# A nanobody on a DUF4920 protein, one substitution at a time

The target is a DUF4920 domain-containing protein from Verrucomicrobiota.

Target sequence: MRITLLLPLCLFLVTGCHHAPRNVLGKPPRGPQYSILSIKAGTTPPQVCLRGVMIEKCPVAGCWFRLRDSTGVIKVDTKAAGFVVVNVPVQQTLTVAGKVALDGDDVVIQASGIRY

Starting nanobody, numbered sequentially like the target: QVQLVESGGGVVQPGRSLRLSCAASGSISRLYVMGWYRQAPGKQRELVASINNRYGTTNYADSVKGRFTISRDNSKNTMYLQMNSLKPEDTAVYYCYAVFATKPKSGISPLEYYWGQGTQVTVSS

Every structure and every verdict below is a prediction model's view of the interface, computed and not measured in a laboratory.

## CDR1 and CDR2 beside A41, D105 and V107

In the starting nanobody, Y32 in CDR1 packs against the target's V107, and R54 in CDR2 forms a salt bridge with the target's D105. What does the double variant Y32L + R54G do to the modelled interaction?

It gets weaker, and the running best remains the starting design. Neither new residue is placed with confidence. The pair removes an aromatic ring and a positive charge that faced an acid, which plausibly costs contact, but the two substitutions are not separated here.

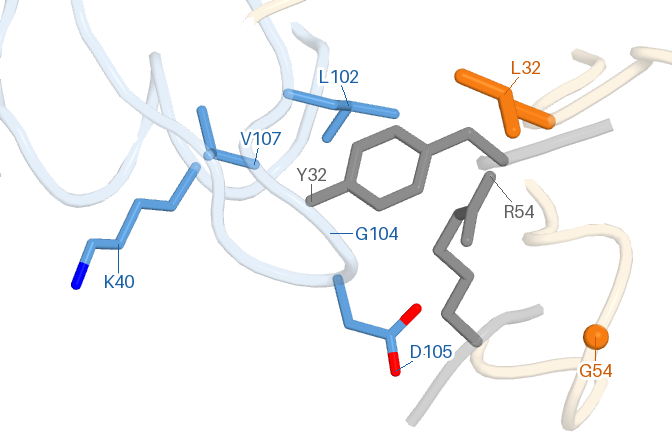
Y32L + R54G in close-up, with the old side chains gray, the new ones orange, and the target's K40, L102, G104, D105 and V107 blue. Each close-up shows one of several predicted models, with close polar atoms joined by dashes; the text counts only contacts that most of the models share.

S50, also in CDR2, sits close to the target's A41 but makes only slight contact. How does S50D fare?

The calculation disfavors it, so S50 stays. The model gives no reliable placement for D50. One likely reason is that an acid next to a small, nonpolar alanine gives up water without gaining an evident partner.

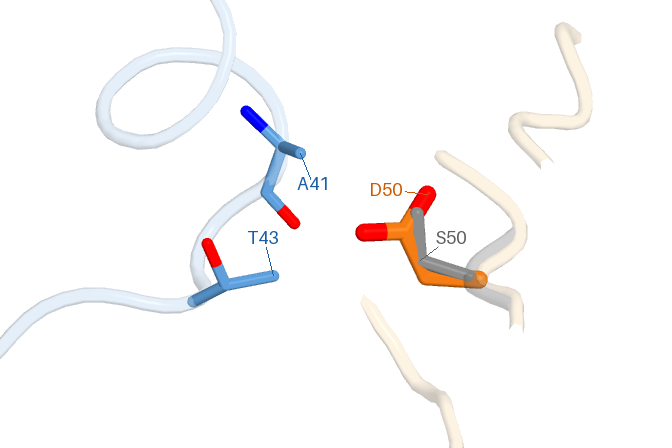
S50D laid onto the earlier design's pose, with the target's A41 and T43.

## CDR3 along the target's K99 to G104 stretch

L111 in CDR3 pairs backbone to backbone with the target's V100, while its side chain lies against the target's V100, A101 and L102. What follows from L111P?

Predicted affinity decreases, and L111 is kept. The position of P111 is uncertain in the model. Proline has a rigid ring and no backbone N-H, so it is probably a poor fit for a segment that pairs through its backbone.

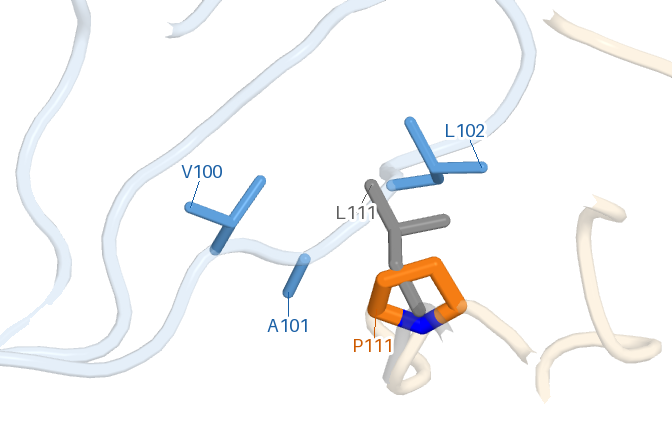
L111P in close-up, with the target's V100, A101 and L102.

The next variant joins two loops. V33 in CDR1 packs on the target's A41, and P110 in CDR3 lies near the target's V100, A101 and Q110 with little real contact. Does V33I + P110E help or hurt?

The modelled interaction gets stronger, and both substitutions enter the running best. I33 still rests on A41, while E110 forms a salt bridge with the target's K99. Elsewhere, the binder's L47 and Y97 now pack on A41 and Y55 hydrogen-bonds to D105, though I108 loses its contacts with D77 and Q110. Opposite charges meeting at K99 offer a plausible reason, but this variant cannot divide the credit between its two changes.

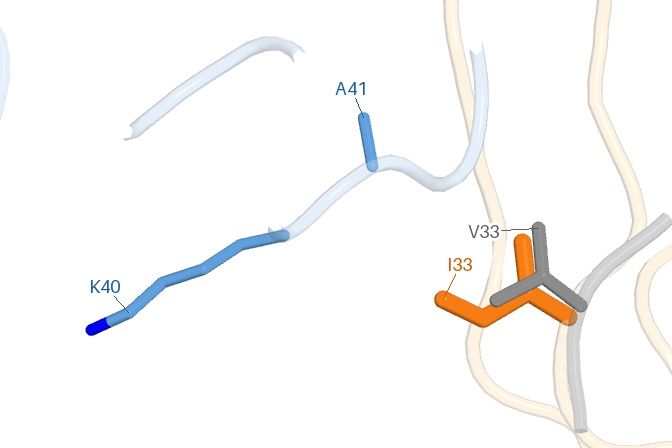
V33I in close-up, with the target's K40 and A41.

S109 in CDR3 holds the target's L102 through a backbone-to-backbone hydrogen bond. What if the side chain grows long and positive, as in S109R?

This one is disfavored by the calculation, and S109 stays in place. Yet R109 keeps the backbone bond, packs on L102 and adds a side-chain hydrogen bond to the backbone of the target's G104, while I108 regains Q110. The contacts alone do not explain the decline; more of them did not mean a better prediction.

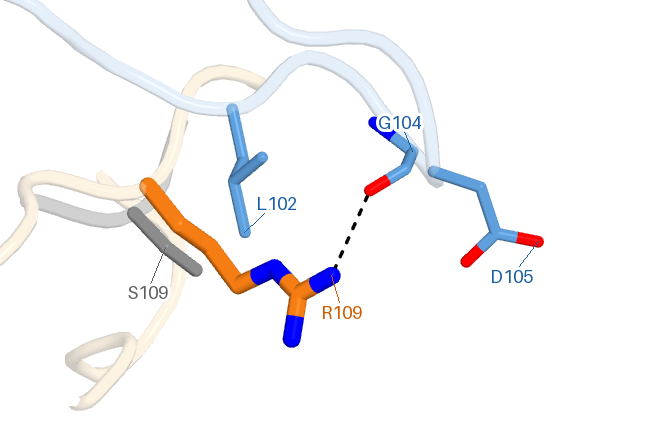
S109R in close-up, with the target's L102, G104 and D105.

The binder's own A101, in CDR3, comes near the target's L102 without settling on it. Would A101V, a slightly larger nonpolar side chain, be an improvement?

No: predicted affinity decreases, and the running best keeps A101. V101 does pack on L102, but three contacts disappear: Y32 with V107, L47 with A41, and Y55 with D105. The added bulk may cost more among its neighbors than it earns at L102.

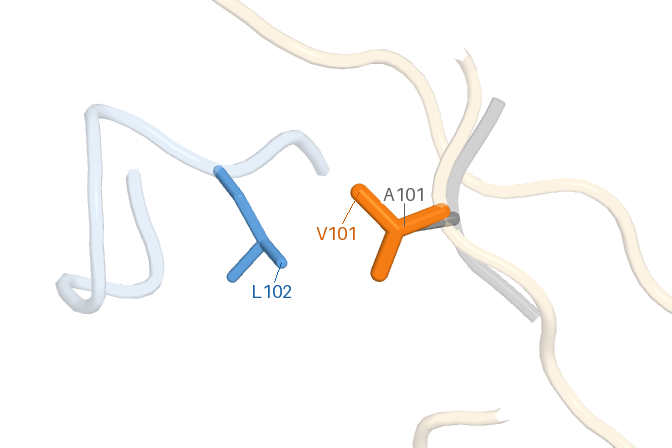
A101V in close-up, with the target's L102.

## CDR2 and the end of CDR3, from L37 to P46

Two CDR2 residues change together next. Y55 packs on and hydrogen-bonds to the target's D105, whereas N59 has no lasting contact with the target. Where does Y55E + N59I lead?

The calculation favors it, and both substitutions are carried forward. I59 now packs on the target's L37 and A41, and R54 gains a side-chain hydrogen bond to the backbone of G104. E55, for its part, has only a faint contact with D105, as might be expected of two acids. The new nonpolar contact at position 59 is the more obvious benefit, but the substitutions were not tested apart.

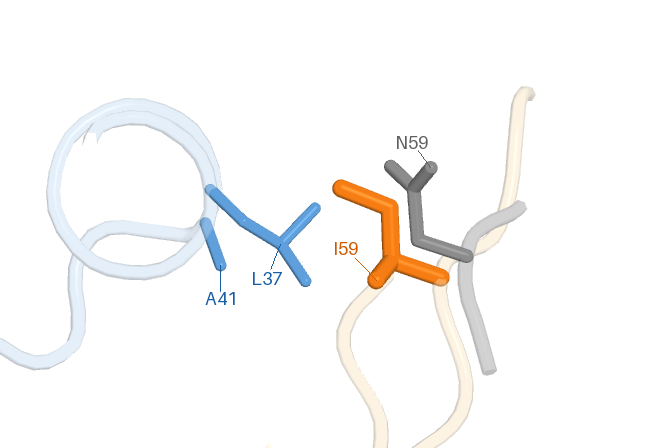
N59I in close-up, with the target's L37 and A41.

Y113, at the end of CDR3, packs on the target's G42 and P46. What does Y113R do?

Predicted affinity drops sharply, and Y113 is retained. R113 finds a hydrogen bond to the backbone of the target's T44 but no longer packs on G42 or P46. R54 swaps its bond to G104 for packing on D105, and Y97 loses its bond to the backbone of A41. Arginine's charge is probably a poor replacement for an aromatic ring lying against proline.

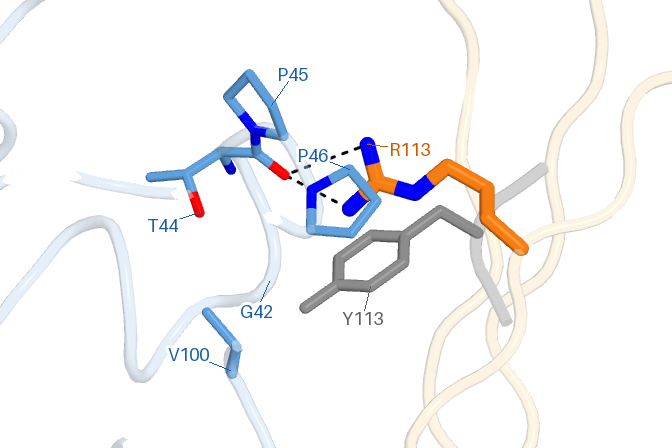
Y113R in close-up, with the target's G42, T44, P45, P46 and V100.

## The three loops around A41, G42 and T43

M34 belongs to CDR1 but has no steady contact with the target. Can M34L matter at all?

It can: the modelled interaction gets stronger, and L34 joins the running best. L34 does not touch the target either, and the one listed change is a loss, as I59 no longer packs on A41. The contacts give no explanation. An effect inside the nanobody is possible but not shown.

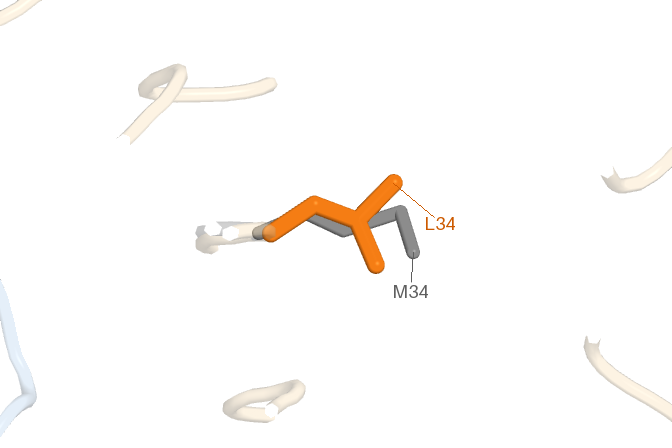
M34L in close-up, with no target residue near enough to be drawn.

V99 in CDR3 packs on the target's G42. What comes of V99I, which adds a little more nonpolar bulk?

The interaction is predicted to be weaker, so V99 remains. I99 still packs on G42. I59 returns to A41 but leaves L37, I108 reaches Q110, and two framework contacts vanish: R45 with the backbone of T43, and L47 with A41. A larger side chain beside glycine may crowd this part of the interface.

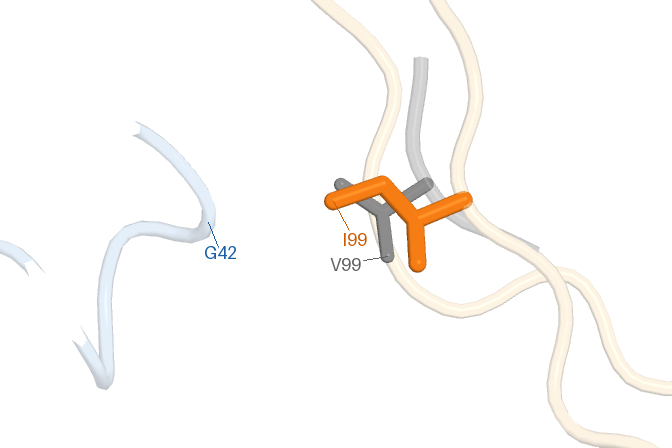
V99I in close-up, with the target's G42.

Position 59 comes up again, now as the I59 of the running best, which packs on the target's L37. Is the aromatic I59F a better occupant?

The calculation disfavors it, and I59 is kept. The whole pose shifts, and F59 packs on T43 instead of L37. I33 moves from A41 to G42, and the framework contacts of R45 and L47 are lost, despite a new bond from R54 to the backbone of D105 and packing of I108 on Q110. The larger, flat ring probably does not fit where isoleucine did.

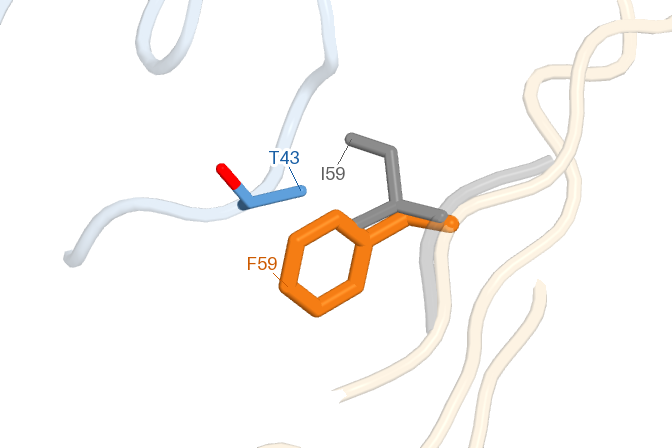
I59F, with the old binder laid onto the new pose, and the target's T43.

Y97 in CDR3 hydrogen-bonds through its side chain to the backbone of the target's A41 and packs on G42 and T43. What remains after Y97T?

Very little, it seems: the predicted interaction is much weaker, and Y97 stays. T97 has no steady contact with the target. I33 shifts from A41 to G42, I59 gains A41, and R45 and L47 lose their contacts. Threonine keeps a hydroxyl but lacks the aromatic ring and the reach, which likely accounts for much of the loss.

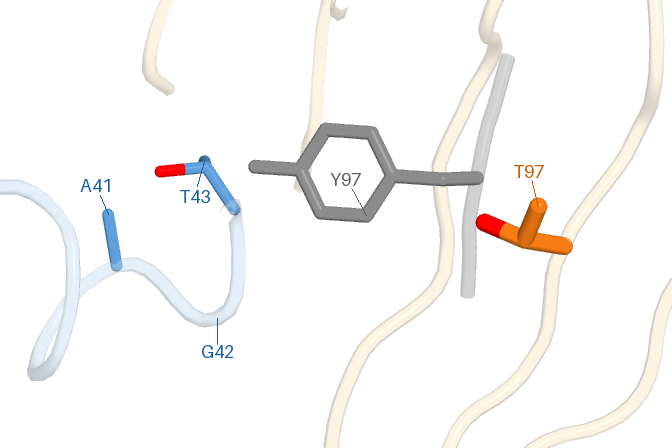
Y97T in close-up, with the target's A41, G42 and T43.

I33, which entered alongside E110, packs on the target's A41. What happens when I33V reverses that substitution alone?

Predicted affinity decreases by a large margin, and I33 is retained. V33 still packs on A41, while Y32 and Y37 gain bonds to the backbones of K40 and T43, and I59 reaches A41. Against that, Y97 loses its bond to A41, and the contacts of R45 and L47 go too. Isoleucine's extra size seems to matter here, at least in this later background.

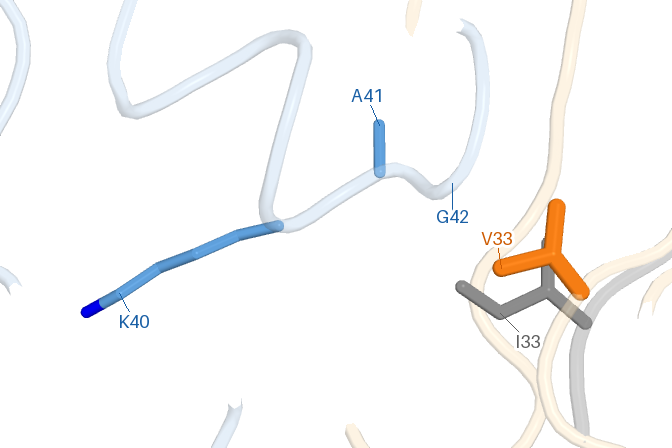
I33V in close-up, with the target's K40, A41 and G42.

Back at Y97, still bonded to the backbone of A41 and packed on G42 and T43, a finer question can be asked. What does Y97F do, keeping the ring but removing the hydroxyl?

The calculation strongly disfavors this variant as well, and Y97 stays. F97 has only marginal contact with G42. I59 gains A41 and I108 gains Q110, but V99 leaves G42, and R45 and L47 lose their partners. Phenylalanine cannot make the side-chain hydrogen bond, so the hydroxyl is probably important; the threonine result suggests that a hydroxyl without the ring is not enough.

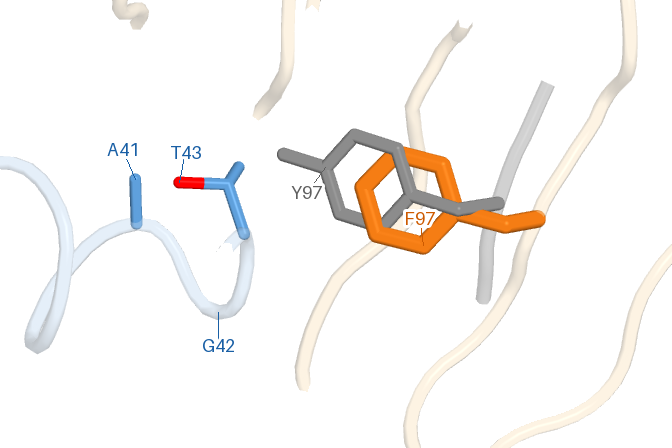
Y97F in close-up, with the target's A41, G42 and T43.

## CDR2 position 50 and the neighboring loops

S50, with its slight contact to the target's A41, is changed once more, this time to a nonpolar residue. How does S50L compare with the running best?

It is favored by the calculation, and L50 is carried forward. L50 lies near A41, G42 and T43, though only lightly, and the pose shifts. R30 gains a salt bridge with D105, and N52 bonds to the backbones of K40 and A41, while I33, R45 and L47 lose their earlier contacts. A nonpolar side chain plausibly suits this spot better than serine, though the shifted pose may matter just as much.

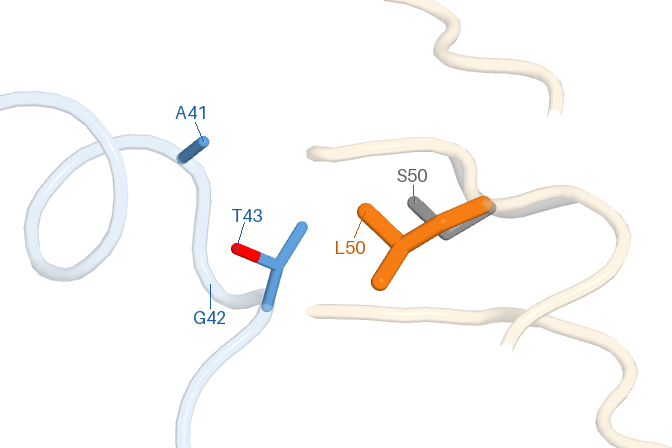
S50L, with the old binder laid onto the new pose, and the target's A41, G42 and T43.

R30 in CDR1 now has its salt bridge with the target's D105, and S109 still bonds backbone to backbone with L102. What does R30D + S109A change?

Predicted affinity is essentially unchanged, so the running best keeps R30 and S109. D30 has no steady contact, as expected for an acid that would face another acid, and A109 keeps the backbone bond. Either the R30 salt bridge adds little overall or the two effects offset each other; this variant cannot say which.

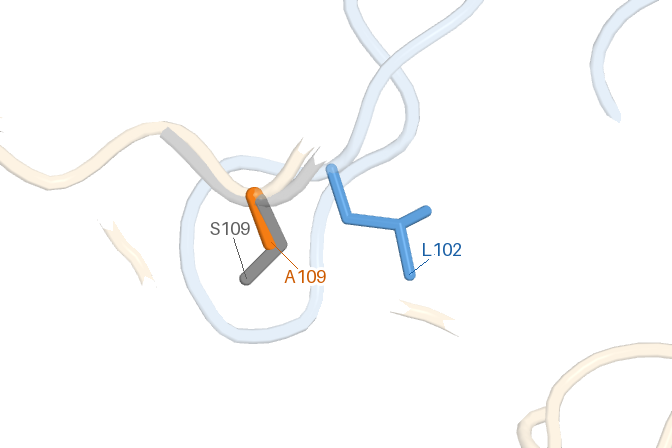
S109A in close-up, with the target's L102.

L50 lies lightly against A41, G42 and T43. What if it becomes positively charged, as in L50K?

The modelled interaction gets much weaker, and L50 stays. K50 does bond to the backbone of A41 and pack on T43, and the binder's K105 gains a salt bridge with D105 and a backbone pairing with G104. N52, however, loses its bond to A41. A charge in this largely nonpolar spot may cost more than those contacts return.

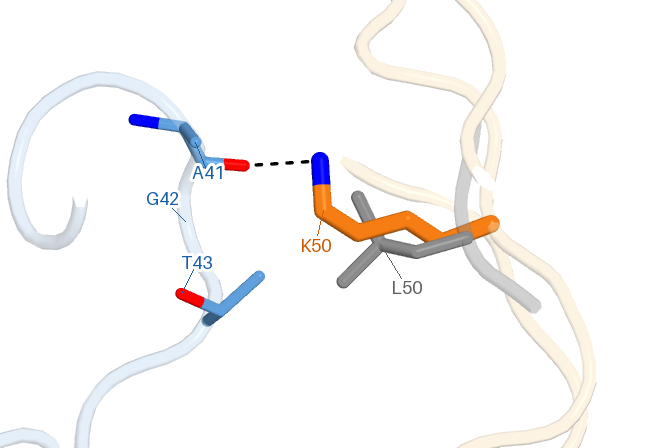
L50K in close-up, with the target's A41, G42 and T43.

Y113 now packs on the target's P46. How does it compare with an acid there, in Y113E?

Predicted affinity again falls steeply, and Y113 is kept. E113 still packs on P46, and L50 gains packing on T43, so the listed contacts do not show the loss. The likeliest reason is that a charged side chain replaces an aromatic one against proline.

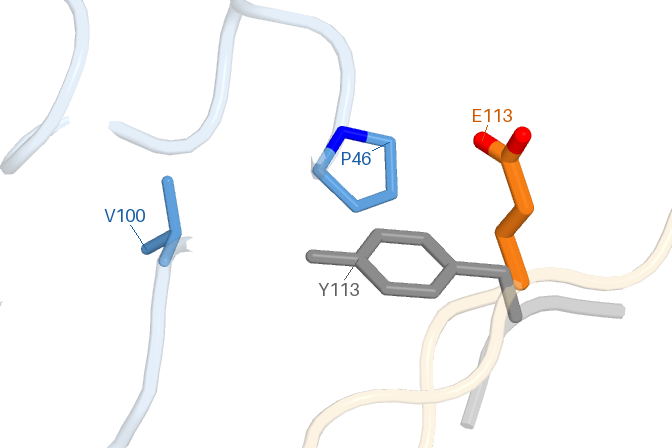
Y113E in close-up, with the target's P46 and V100.

## The complete interface

The best design overall is the one that took on S50L, which also carries V33I, P110E, Y55E, N59I and M34L. It is predicted to bind far better than the starting nanobody, with a confidently modelled interface.

Final nanobody: QVQLVESGGGVVQPGRSLRLSCAASGSISRLYILGWYRQAPGKQRELVALINNREGTTIYADSVKGRFTISRDNSKNTMYLQMNSLKPEDTAVYYCYAVFATKPKSGISELEYYWGQGTQVTVSS

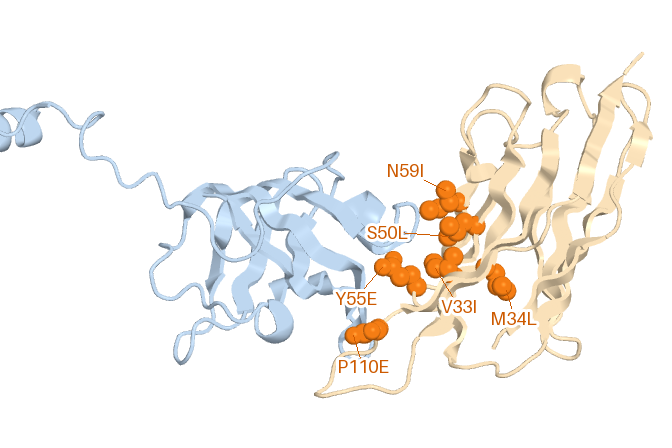
The whole final complex, with the target pale blue, the binder pale orange, and the side chains that differ from the start shown as orange spheres.

## What this target wants from a binder

The predictions favor a nonpolar, closely fitted surface over the target's A41 to T43. Position 97 needs a full tyrosine, since losing either the ring or the hydroxyl is costly. Position 33 prefers isoleucine to valine, and position 50 prefers leucine to serine, while both an acid and a lysine there are disfavored. At position 59, isoleucine is better than phenylalanine; its advantage over asparagine was seen only together with Y55E.

Position 113 calls for tyrosine against P46, and charge of either sign is strongly disfavored. Along the target's edge strand, L111 should stay a leucine rather than a proline, and small residues at positions 101 and 109 do better than the larger ones tried. E110 facing K99 is a sensible charge match, though its own contribution was never isolated.

Near D105, a positive residue such as R54 makes chemical sense, but the evidence is indirect, and the salt bridge from R30 shows no clear benefit. Finally, new contacts are not a goal in themselves: several variants gained them and were still predicted to bind less well.